The target is a thiol:disulfide interchange protein from Gammaproteobacteria.

Target sequence: MIKKVLITMTLGALMTTGAMAKEKVDLKYFNETFQGVTVKNISESEIKGIYQVEIEEIAQPIYVSKDGKYMFEGHLIDLVNKESLTDNYAKKMKKAIIDDISEDDMVVYKAKNEKHKITVFTDVDCPYCQMLHKDVKDYNDNGVTVRYMAYPRTGIPSVGYNHLVSVWCSDDKPKALTDAKNGRSVKNATCANSPVSNQFDIGMKLGVQGTPAIFLEDGTMLGGYLPYKQLLMQLDR

Starting nanobody, numbered sequentially along the chain: QVQLQESGGGLVQAGGSLRLSCAASGNRFSLFYLGWYRQAPGKEREFVAAITIKGSTNYADSVKGRFTISRDNAKNTVYLQMNSLKPEDTAVYYCASNRELYWGQGTQVTVSS

Here is the predicted structure of the unmutated complex.
Amino acid sequence: MIKKVLITMTLGALMTTGAMAKEKVDLKYFNETFQGVTVKNISESEIKGIYQVEIEEIAQPIYVSKDGKYMFEGHLIDLVNKESLTDNYAKKMKKAIIDDISEDDMVVYKAKNEKHKITVFTDVDCPYCQMLHKDVKDYNDNGVTVRYMAYPRTGIPSVGYNHLVSVWCSDDKPKALTDAKNGRSVKNATCANSPVSNQFDIGMKLGVQGTPAIFLEDGTMLGGYLPYKQLLMQLDR
Amino acid sequence: QVQLQESGGGLVQAGGSLRLSCAASGNRFSLFYLGWYRQAPGKEREFVAAITIKGSTNYADSVKGRFTISRDNAKNTVYLQMNSLKPEDTAVYYCASNRELYWGQGTQVTVSS
Repeated sequence: MIKKVLITMTLGALMTTGAMAKEKVDLKYFNETFQGVTVKNISESEIKGIYQVEIEEIAQPIYVSKDGKYMFEGHLIDLVNKESLTDNYAKKMKKAIIDDISEDDMVVYKAKNEKHKITVFTDVDCPYCQMLHKDVKDYNDNGVTVRYMAYPRTGIPSVGYNHLVSVWCSDDKPKALTDAKNGRSVKNATCANSPVSNQFDIGMKLGVQGTPAIFLEDGTMLGGYLPYKQLLMQLDR
Repeated sequence: QVQLQESGGGLVQAGGSLRLSCAASGNRFSLFYLGWYRQAPGKEREFVAAITIKGSTNYADSVKGRFTISRDNAKNTVYLQMNSLKPEDTAVYYCASNRELYWGQGTQVTVSS
């Protein structure tokens, strides 16, 4: 039991919310426990009296009782329709994050007759990322635009991070990325507003734990590499 | 679920330095708030330092200016650099996540006079 840690209940945003808003959920204990977490939204779940709390820091809901005394993480499963309501909720949160990212910050391989888009968190020295990259022409020929986001698996600073910065700061990003993934030299480059560290943070918010991580337009995350034919079958439903 | 493993404790002379490490596993929310607490024999556990995933820090008054907390979010590792150690810093140091919800096993720090 830690008795000298008395974190002050003076979190202005939440104290203001509790005193001034039409409060559905008492967040007193949540805020005492998780100081610095930003609550974005609260809604009642399909279980009466259990609320979904969205926070800025992850794209997954947290469940809290109305009196704020109990919380849990996990999956709310609809046993009638046999679906995860939690995954459906998280997918919407992930879609909103991905839709807010400027394509100017991405490395884009655009399909001529675009039918679908995927967003791929990638690293240079990742073998499965290199395998996915070999499929990019086939994706483009089949109407799938591939949008890359940087994800330095070894963290910042690292050799991998520097490689990603050189690619994202190059004059011809698609060529630089292809060269890097094929083991060819890429000119060292930096730029004042490199998006690599911000893209890494976005990946962590989305729950990326390894590369490649593929996101569909609806926010669905596919774990790891999937050969392009299998991905196309999922995109075509 | 959440696992926390401390390392880097030991015996050090007063005025010396040690660096503690805590390897953590969990999701971004579970590890949002990482910190260090300590417990001396016969005393209650007390707060030492904490850092959020965004890098905001907080320190107990007794360690301000001597201890520095930092974290590596890619490795989910938090560090406590302890300088100018005093005998009253002698304690078991615990890594914790989310303000006392999850604890490590602790690592002993002993500062001799």

All structures and outcomes here are computed rather than measured, with each sequence change judged by how a predicted interface responds.

Q: What does Phe29→Trp, in the nanobody's CDR1, do to the starting design?

A: The mutant ranks better and becomes the reference, the best design so far, on which the next substitution is made. Phe29 lies in a largely hydrophobic patch formed by the target's Phe30, Phe34, Ile55, Ile58, Ile62 and Met71, with Glu73 alongside. Tryptophan stays against Phe34, Met71 and Glu73 and adds a hydrogen bond to Glu73, which phenylalanine cannot make. The larger ring and its NH may suit this mixed surface. However, the whole nanobody shifts, and its Arg28 trades a salt bridge with target Asp201 for a hydrogen bond to the backbone of Met204, so the gain is hard to assign to one contact.

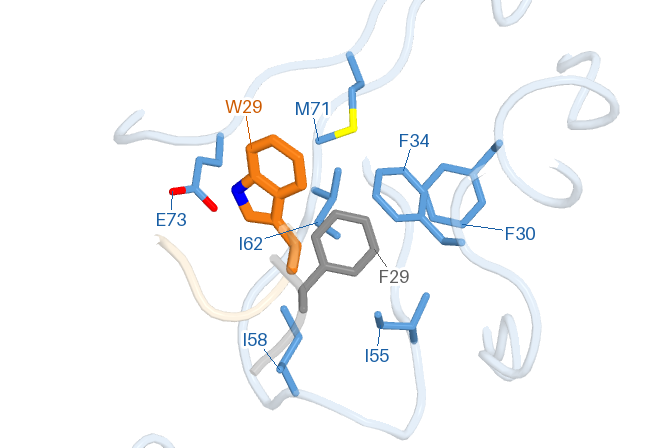
Phe29→Trp, with the old side chain in gray, the new one in orange and target residues, including Phe34, Met71 and Glu73, in blue. These views use one predicted model apiece and draw its polar contacts as dashes; the text counts only contacts that most of the models share.

Q: How does Phe32→Val, also in CDR1, fare?

A: The modelled interface improves greatly, and this mutant is the new reference. Phe32 rests against the target's Val37, Ile55, Glu57 and Ile58, whereas the smaller valine touches only Phe34. The nanobody's Trp29 meanwhile gives up Met71 and its hydrogen bond to Glu73. It now lies among the target's Phe30, Phe34, Ile55, Ile58, Pro61 and Ile62, hydrogen bonded to the backbone of Gln60. A plausible reading is that two bulky rings were competing for one patch, and that trimming one lets the other settle in.

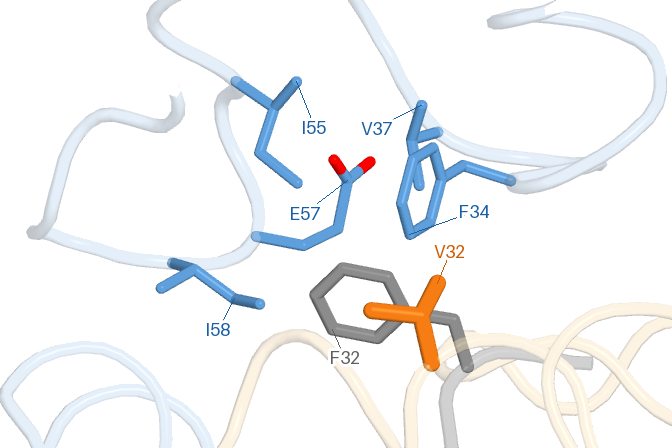
Phe32→Val, shown with target residues Phe34, Val37, Ile55, Glu57 and Ile58.

Q: What happens with Trp29→Tyr in CDR1?

A: It ranks far worse, and Trp29 stays. The prediction no longer places the nanobody with any confidence, so there are no reliable new contacts to compare with tryptophan's. Tyrosine is aromatic too, but it offers less nonpolar surface and ends in a hydroxyl, which may be unwelcome among the target's phenylalanines and isoleucines.

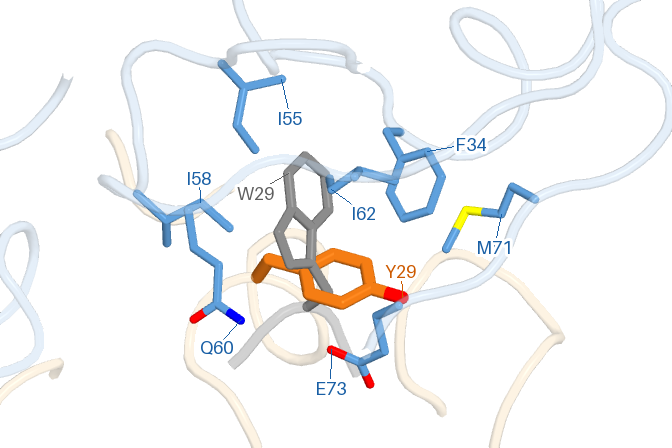
Trp29→Tyr, with target residues including Phe34, Ile55, Ile58, Gln60 and Ile62.

Q: In CDR3, what is the effect of Asn98→Pro?

A: This mutant is a poorer predicted binder and is set aside. Proline touches the target's Thr33 and Phe34, just as asparagine does. The losses appear elsewhere, as the nanobody's Trp29 parts from target Ile58 and its Leu101 from target Thr33. Proline restricts the backbone and has no amide side chain, and either difference could alter how this short loop sits.

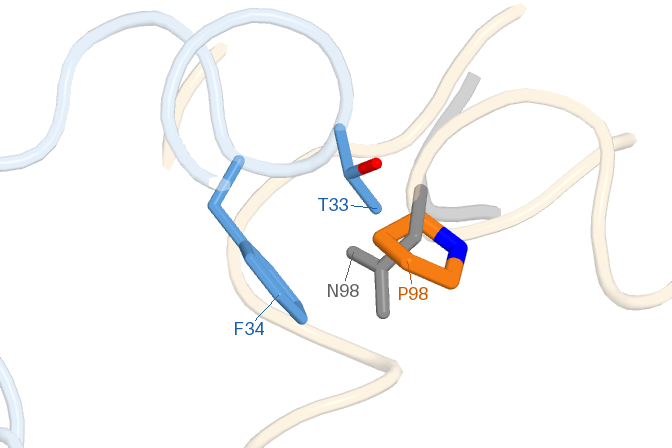
Asn98→Pro beside the target's Thr33 and Phe34.

Q: What about Tyr33→Phe, which removes a hydroxyl from CDR1?

A: The ranking is essentially unchanged, so the reference keeps its tyrosine. Tyr33 both leans on the target's Gln35 and forms a hydrogen bond with it. Phenylalanine preserves the ring contact and loses the bond, which suggests that the ring does most of the useful work.

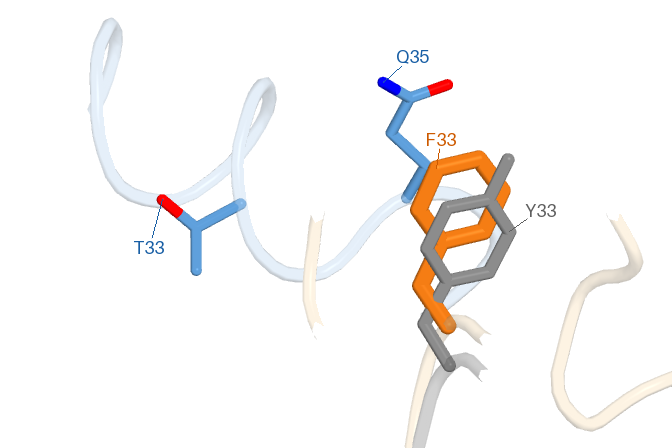
Tyr33→Phe, with the target's Thr33 and Gln35.

Q: Moving to CDR2, how does Ile53→Asn do?

A: The modelled interface deteriorates sharply, and the substitution is dropped. Ile53 lies against the target's Glu57, while the mutant yields no dependable docked arrangement. Although glutamate is charged, its side chain has a nonpolar stem that isoleucine can cover. A polar asparagine probably does that poorly, though so modest a contact does not fully explain so large a loss.

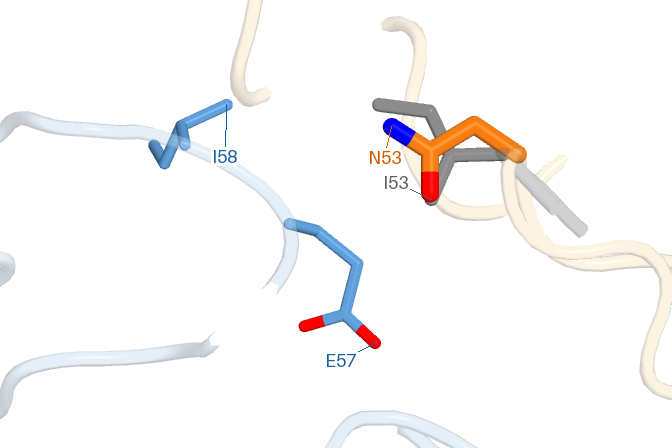
Ile53→Asn near the target's Glu57 and Ile58.

Q: What comes of Lys54→Arg, the next position along CDR2?

A: The mutant ranks worse, so lysine remains. Lys54 forms salt bridges with the target's Glu56 and Glu57, lies along Glu57 and hydrogen bonds to Thr38. Arginine retains the glutamate contacts but loses the bond to Thr38, and a new contact between the nanobody's Val32 and target Ile58 does not make up the difference. Positive charge alone seems insufficient here, and lysine's compact tip may fit better than arginine's broad, flat one.

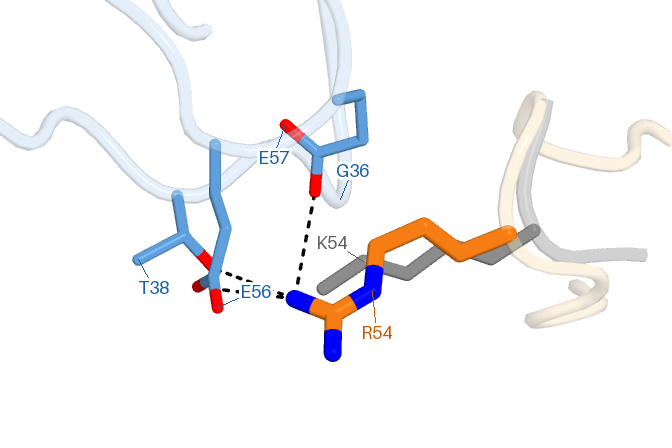
Lys54→Arg, shown with target residues Gly36, Thr38, Glu56 and Glu57.

Q: And the opposite exchange in CDR1, Arg28→Lys?

A: It ranks about level with the reference, which keeps Arg28. Arginine touches the target's Ile58 and Gly207 and hydrogen bonds to the backbone of Met204 and Lys205, at the end of a helix. Lysine holds on to Ile58 alone. Those backbone bonds therefore appear dispensable, at least when a long, positively charged side chain remains.

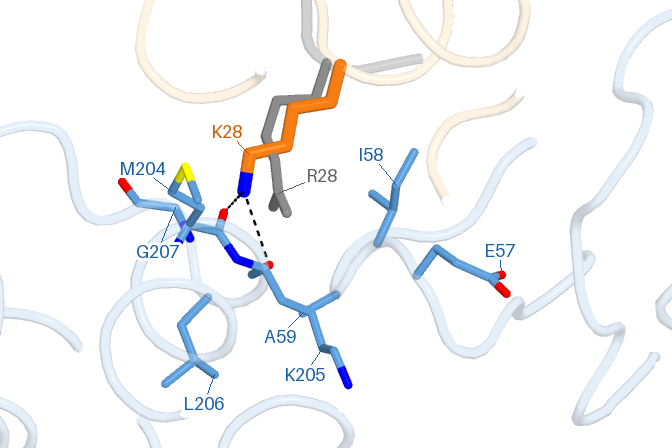
Arg28→Lys, with target residues including Ile58, Met204, Lys205 and Gly207.

Q: Back at position 29 of CDR1, what does Trp29→Val do?

A: The result is a much poorer predicted binder, and it is not kept. No trustworthy placement on the target emerges. Valine is hydrophobic, but it is probably too short to span the patch from the target's Phe30 to Ile62, and its side chain cannot replace tryptophan's hydrogen bond to the Gln60 backbone.

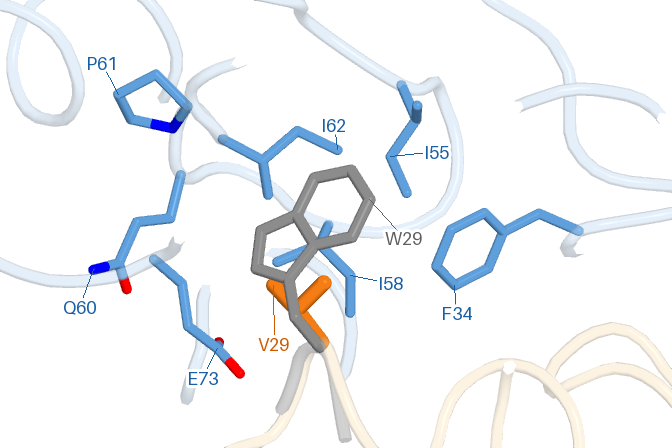
Trp29→Val amid target residues including Phe34, Ile55, Ile58, Pro61 and Ile62.

Q: How does CDR2 respond to Ile53→Thr?

A: This mutant ranks far worse, leaving Ile53 in place. Threonine is branched like isoleucine but shorter and more polar, and it only grazes the target's Glu57. Other contacts rearrange too. The nanobody's Val32 leaves target Phe34, its Tyr33 loses the hydrogen bond to Gln35, and its Arg28 moves from Ile58 to near the like-charged Lys94. New hydrogen bonds to target Gln60 and the Pro61 backbone do not compensate. Taken with the asparagine result, this suggests that position 53 needs nonpolar bulk.

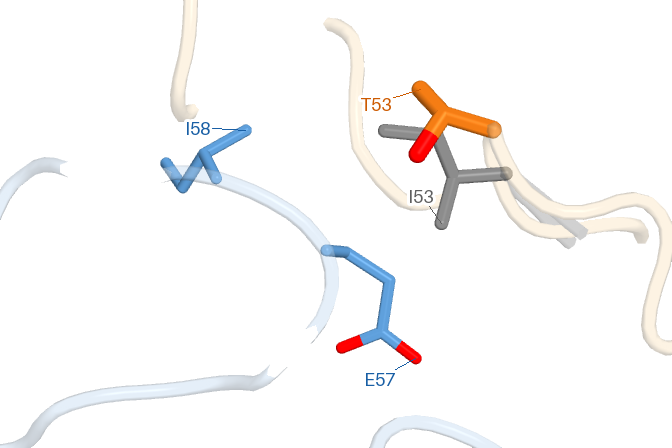
Ile53→Thr next to the target's Glu57 and Ile58.

Q: What follows from Lys54→Tyr in the same loop?

A: The modelled interface deteriorates badly, and the reference stands. Tyrosine has no charge with which to pair with the target's Glu56 and Glu57, and the bond to Thr38 goes as well. The nanobody adopts a different pose, with Tyr54 against target Phe34. Since arginine costs less than tyrosine, the salt bridges likely help to set the nanobody's orientation.

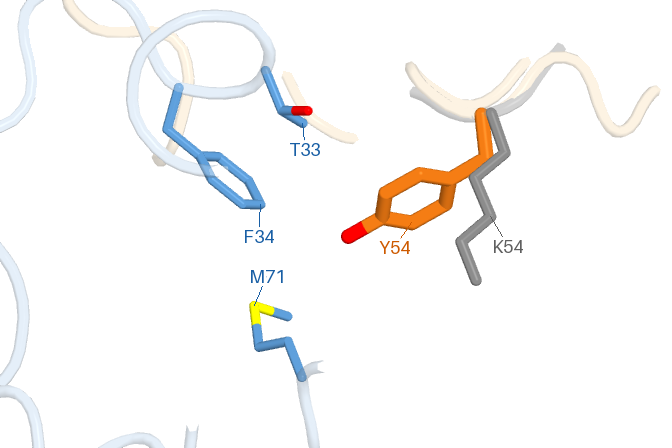
Lys54→Tyr, with the old binder laid onto the new pose and the target's Thr33, Phe34 and Met71 drawn.

Q: In CDR3, how does Arg99→Asn turn out?

A: It is a better predicted binder and takes over as the reference. In the previous reference, Arg99 merely brushes the target's Glu32, Thr33 and Gln35. Asparagine sits against Glu32 and hydrogen bonds to its backbone. Arginine might look the natural partner for a glutamate, yet it forms no salt bridge here, and a short amide seems better matched to the distance.

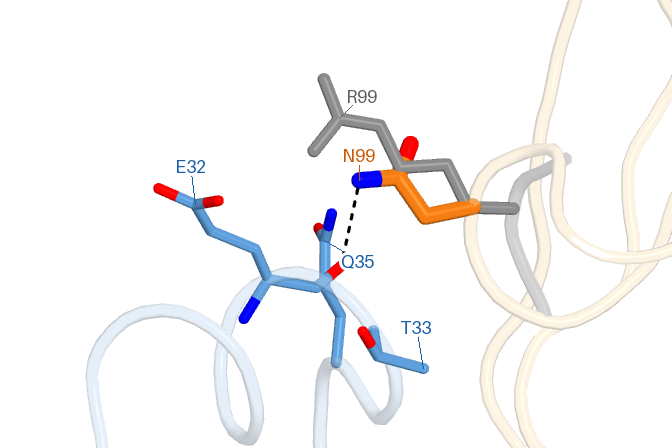
Arg99→Asn, shown with the target's Glu32, Thr33 and Gln35.

Q: What is the effect of Tyr33→His in CDR1?

A: The mutant ranks worse and is not carried forward. Histidine still touches the target's Gln35 but makes no hydrogen bond to it. Phenylalanine lacked that bond too, at no clear cost, so the likelier cause is histidine's smaller, more polar ring.

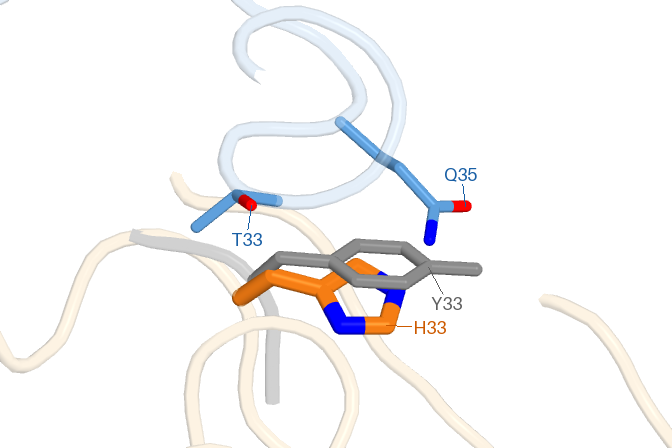
Tyr33→His beside the target's Thr33 and Gln35.

Q: What does Thr52→Val do in CDR2?

A: The modelled interface deteriorates, so Thr52 is retained. Threonine rests against the target's Gly36. Valine, of similar shape but with a methyl in place of the hydroxyl, touches both Gly36 and Gln35. The nanobody's Arg28 gains a contact with target Met204, while its Tyr33 loses the hydrogen bond to Gln35. That bond proved expendable earlier, so the contacts leave the result largely unexplained. The hydroxyl may help to shape CDR2 or suit this polar stretch of target loop.

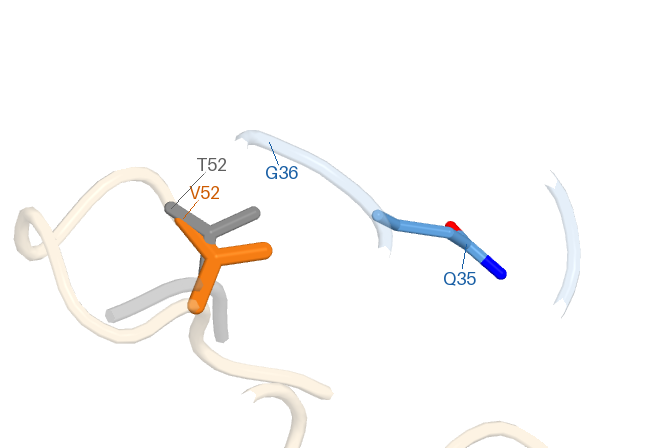
Thr52→Val, with the target's Gln35 and Gly36.

Q: How does Trp29→Leu in CDR1 compare with the reference?

A: It is a poorer predicted binder, and tryptophan stays. Leucine keeps the target's Phe34, Ile58 and Ile62 and picks up Met71 and Glu73, but lets go of Phe30, Ile55, Pro61 and the Gln60 backbone. The nanobody's Arg28 regains its salt bridge with target Asp201, while its Ile53 and Lys54 no longer lie snugly against Glu57. Leucine loses less ground than valine or tyrosine did, consistent with a site that prefers a large side chain without a polar tip.

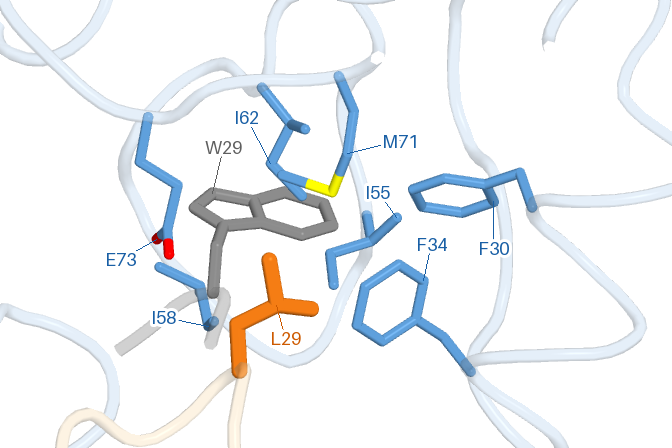
Trp29→Leu among target residues including Phe30, Phe34, Ile55, Ile58, Ile62 and Met71.

Q: What happens with Asn98→Ser in CDR3?

A: This one ranks worse, and the reference is unchanged. Asn98 lies against the target's Phe34, whereas the shorter serine hardly reaches Phe34 or Thr33, although the nanobody's Asn99 gains a contact with Thr33. With proline also poorer, the position seems to favor asparagine's combination of reach, polarity and backbone freedom.

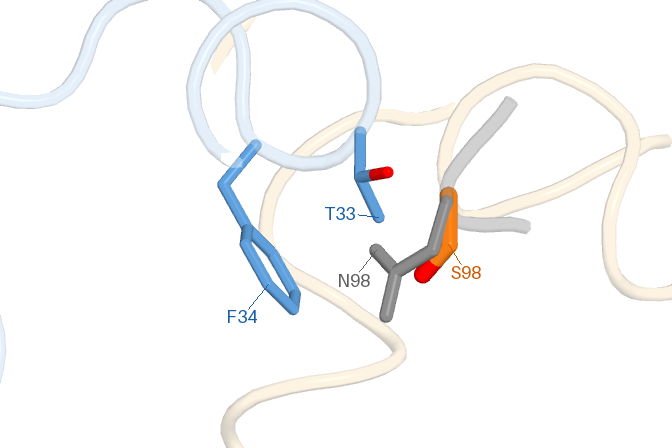
Asn98→Ser near the target's Thr33 and Phe34.

Q: How does Thr52→Ser in CDR2 fare?

A: It ranks about the same, so the reference keeps threonine. Serine touches the target's Gly36 just as threonine does. Removing the methyl makes little difference, while replacing the hydroxyl in the valine mutant was costly. That points to the hydroxyl as the useful feature, even though no hydrogen bond from it to the target is seen.

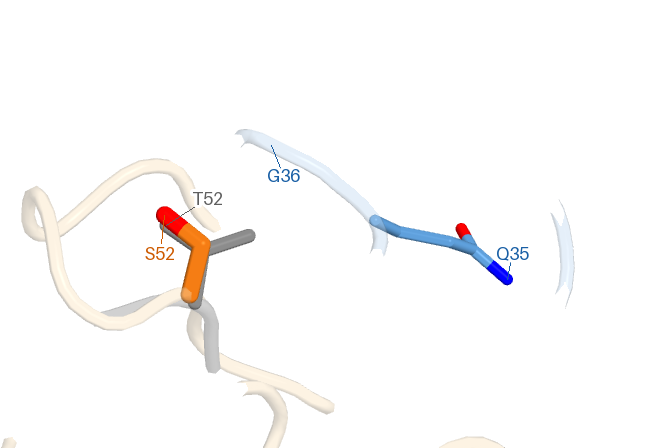
Thr52→Ser, shown with the target's Gln35 and Gly36.

The best design overall carries Phe29→Trp, Phe32→Val and Arg99→Asn. It ranks far better than the starting nanobody, and its predicted interface is moderately confident.

Final sequence: QVQLQESGGGLVQAGGSLRLSCAASGNRWSLVYLGWYRQAPGKEREFVAAITIKGSTNYADSVKGRFTISRDNAKNTVYLQMNSLKPEDTAVYYCASNNELYWGQGTQVTVSS

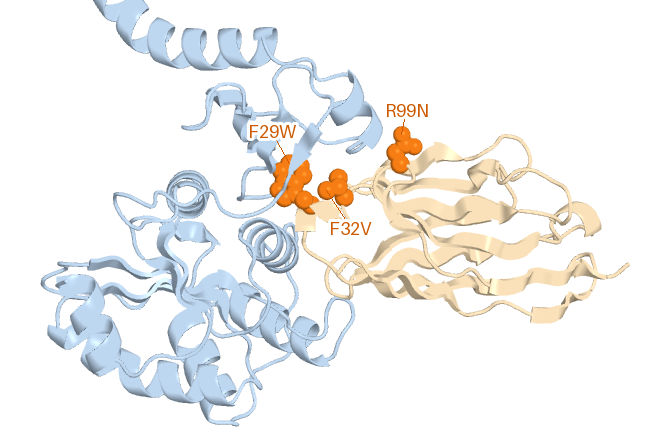
The whole final complex, with the target in pale blue, the nanobody in pale orange and the side chains that differ from the start as orange spheres.

For this target, the predictions favor a large hydrophobic anchor in the patch around its Phe30, Phe34, Ile55, Ile58 and Ile62. Tryptophan at nanobody position 29 serves best among the residues tried, with a small valine at position 32 that appears to leave it room. In CDR2, they favor nonpolar isoleucine at 53 against target Glu57, lysine at 54 to reach Glu57 and Thr38, and a small hydroxyl-bearing residue at 52 beside Gly36. In CDR3, asparagines at 98 and 99 suit the target's Phe34 and Glu32, respectively. There is more latitude at nanobody position 33, where tyrosine or phenylalanine can lie against target Gln35, and at 28, where arginine and lysine rank alike.

The predictions argue against shrinking the anchor at 29 or swapping it for tyrosine, crowding it with phenylalanine at 32, making 53 polar, or replacing the lysine at 54, especially with uncharged tyrosine. They also disfavor histidine at 33, valine at 52, and proline or serine at 98.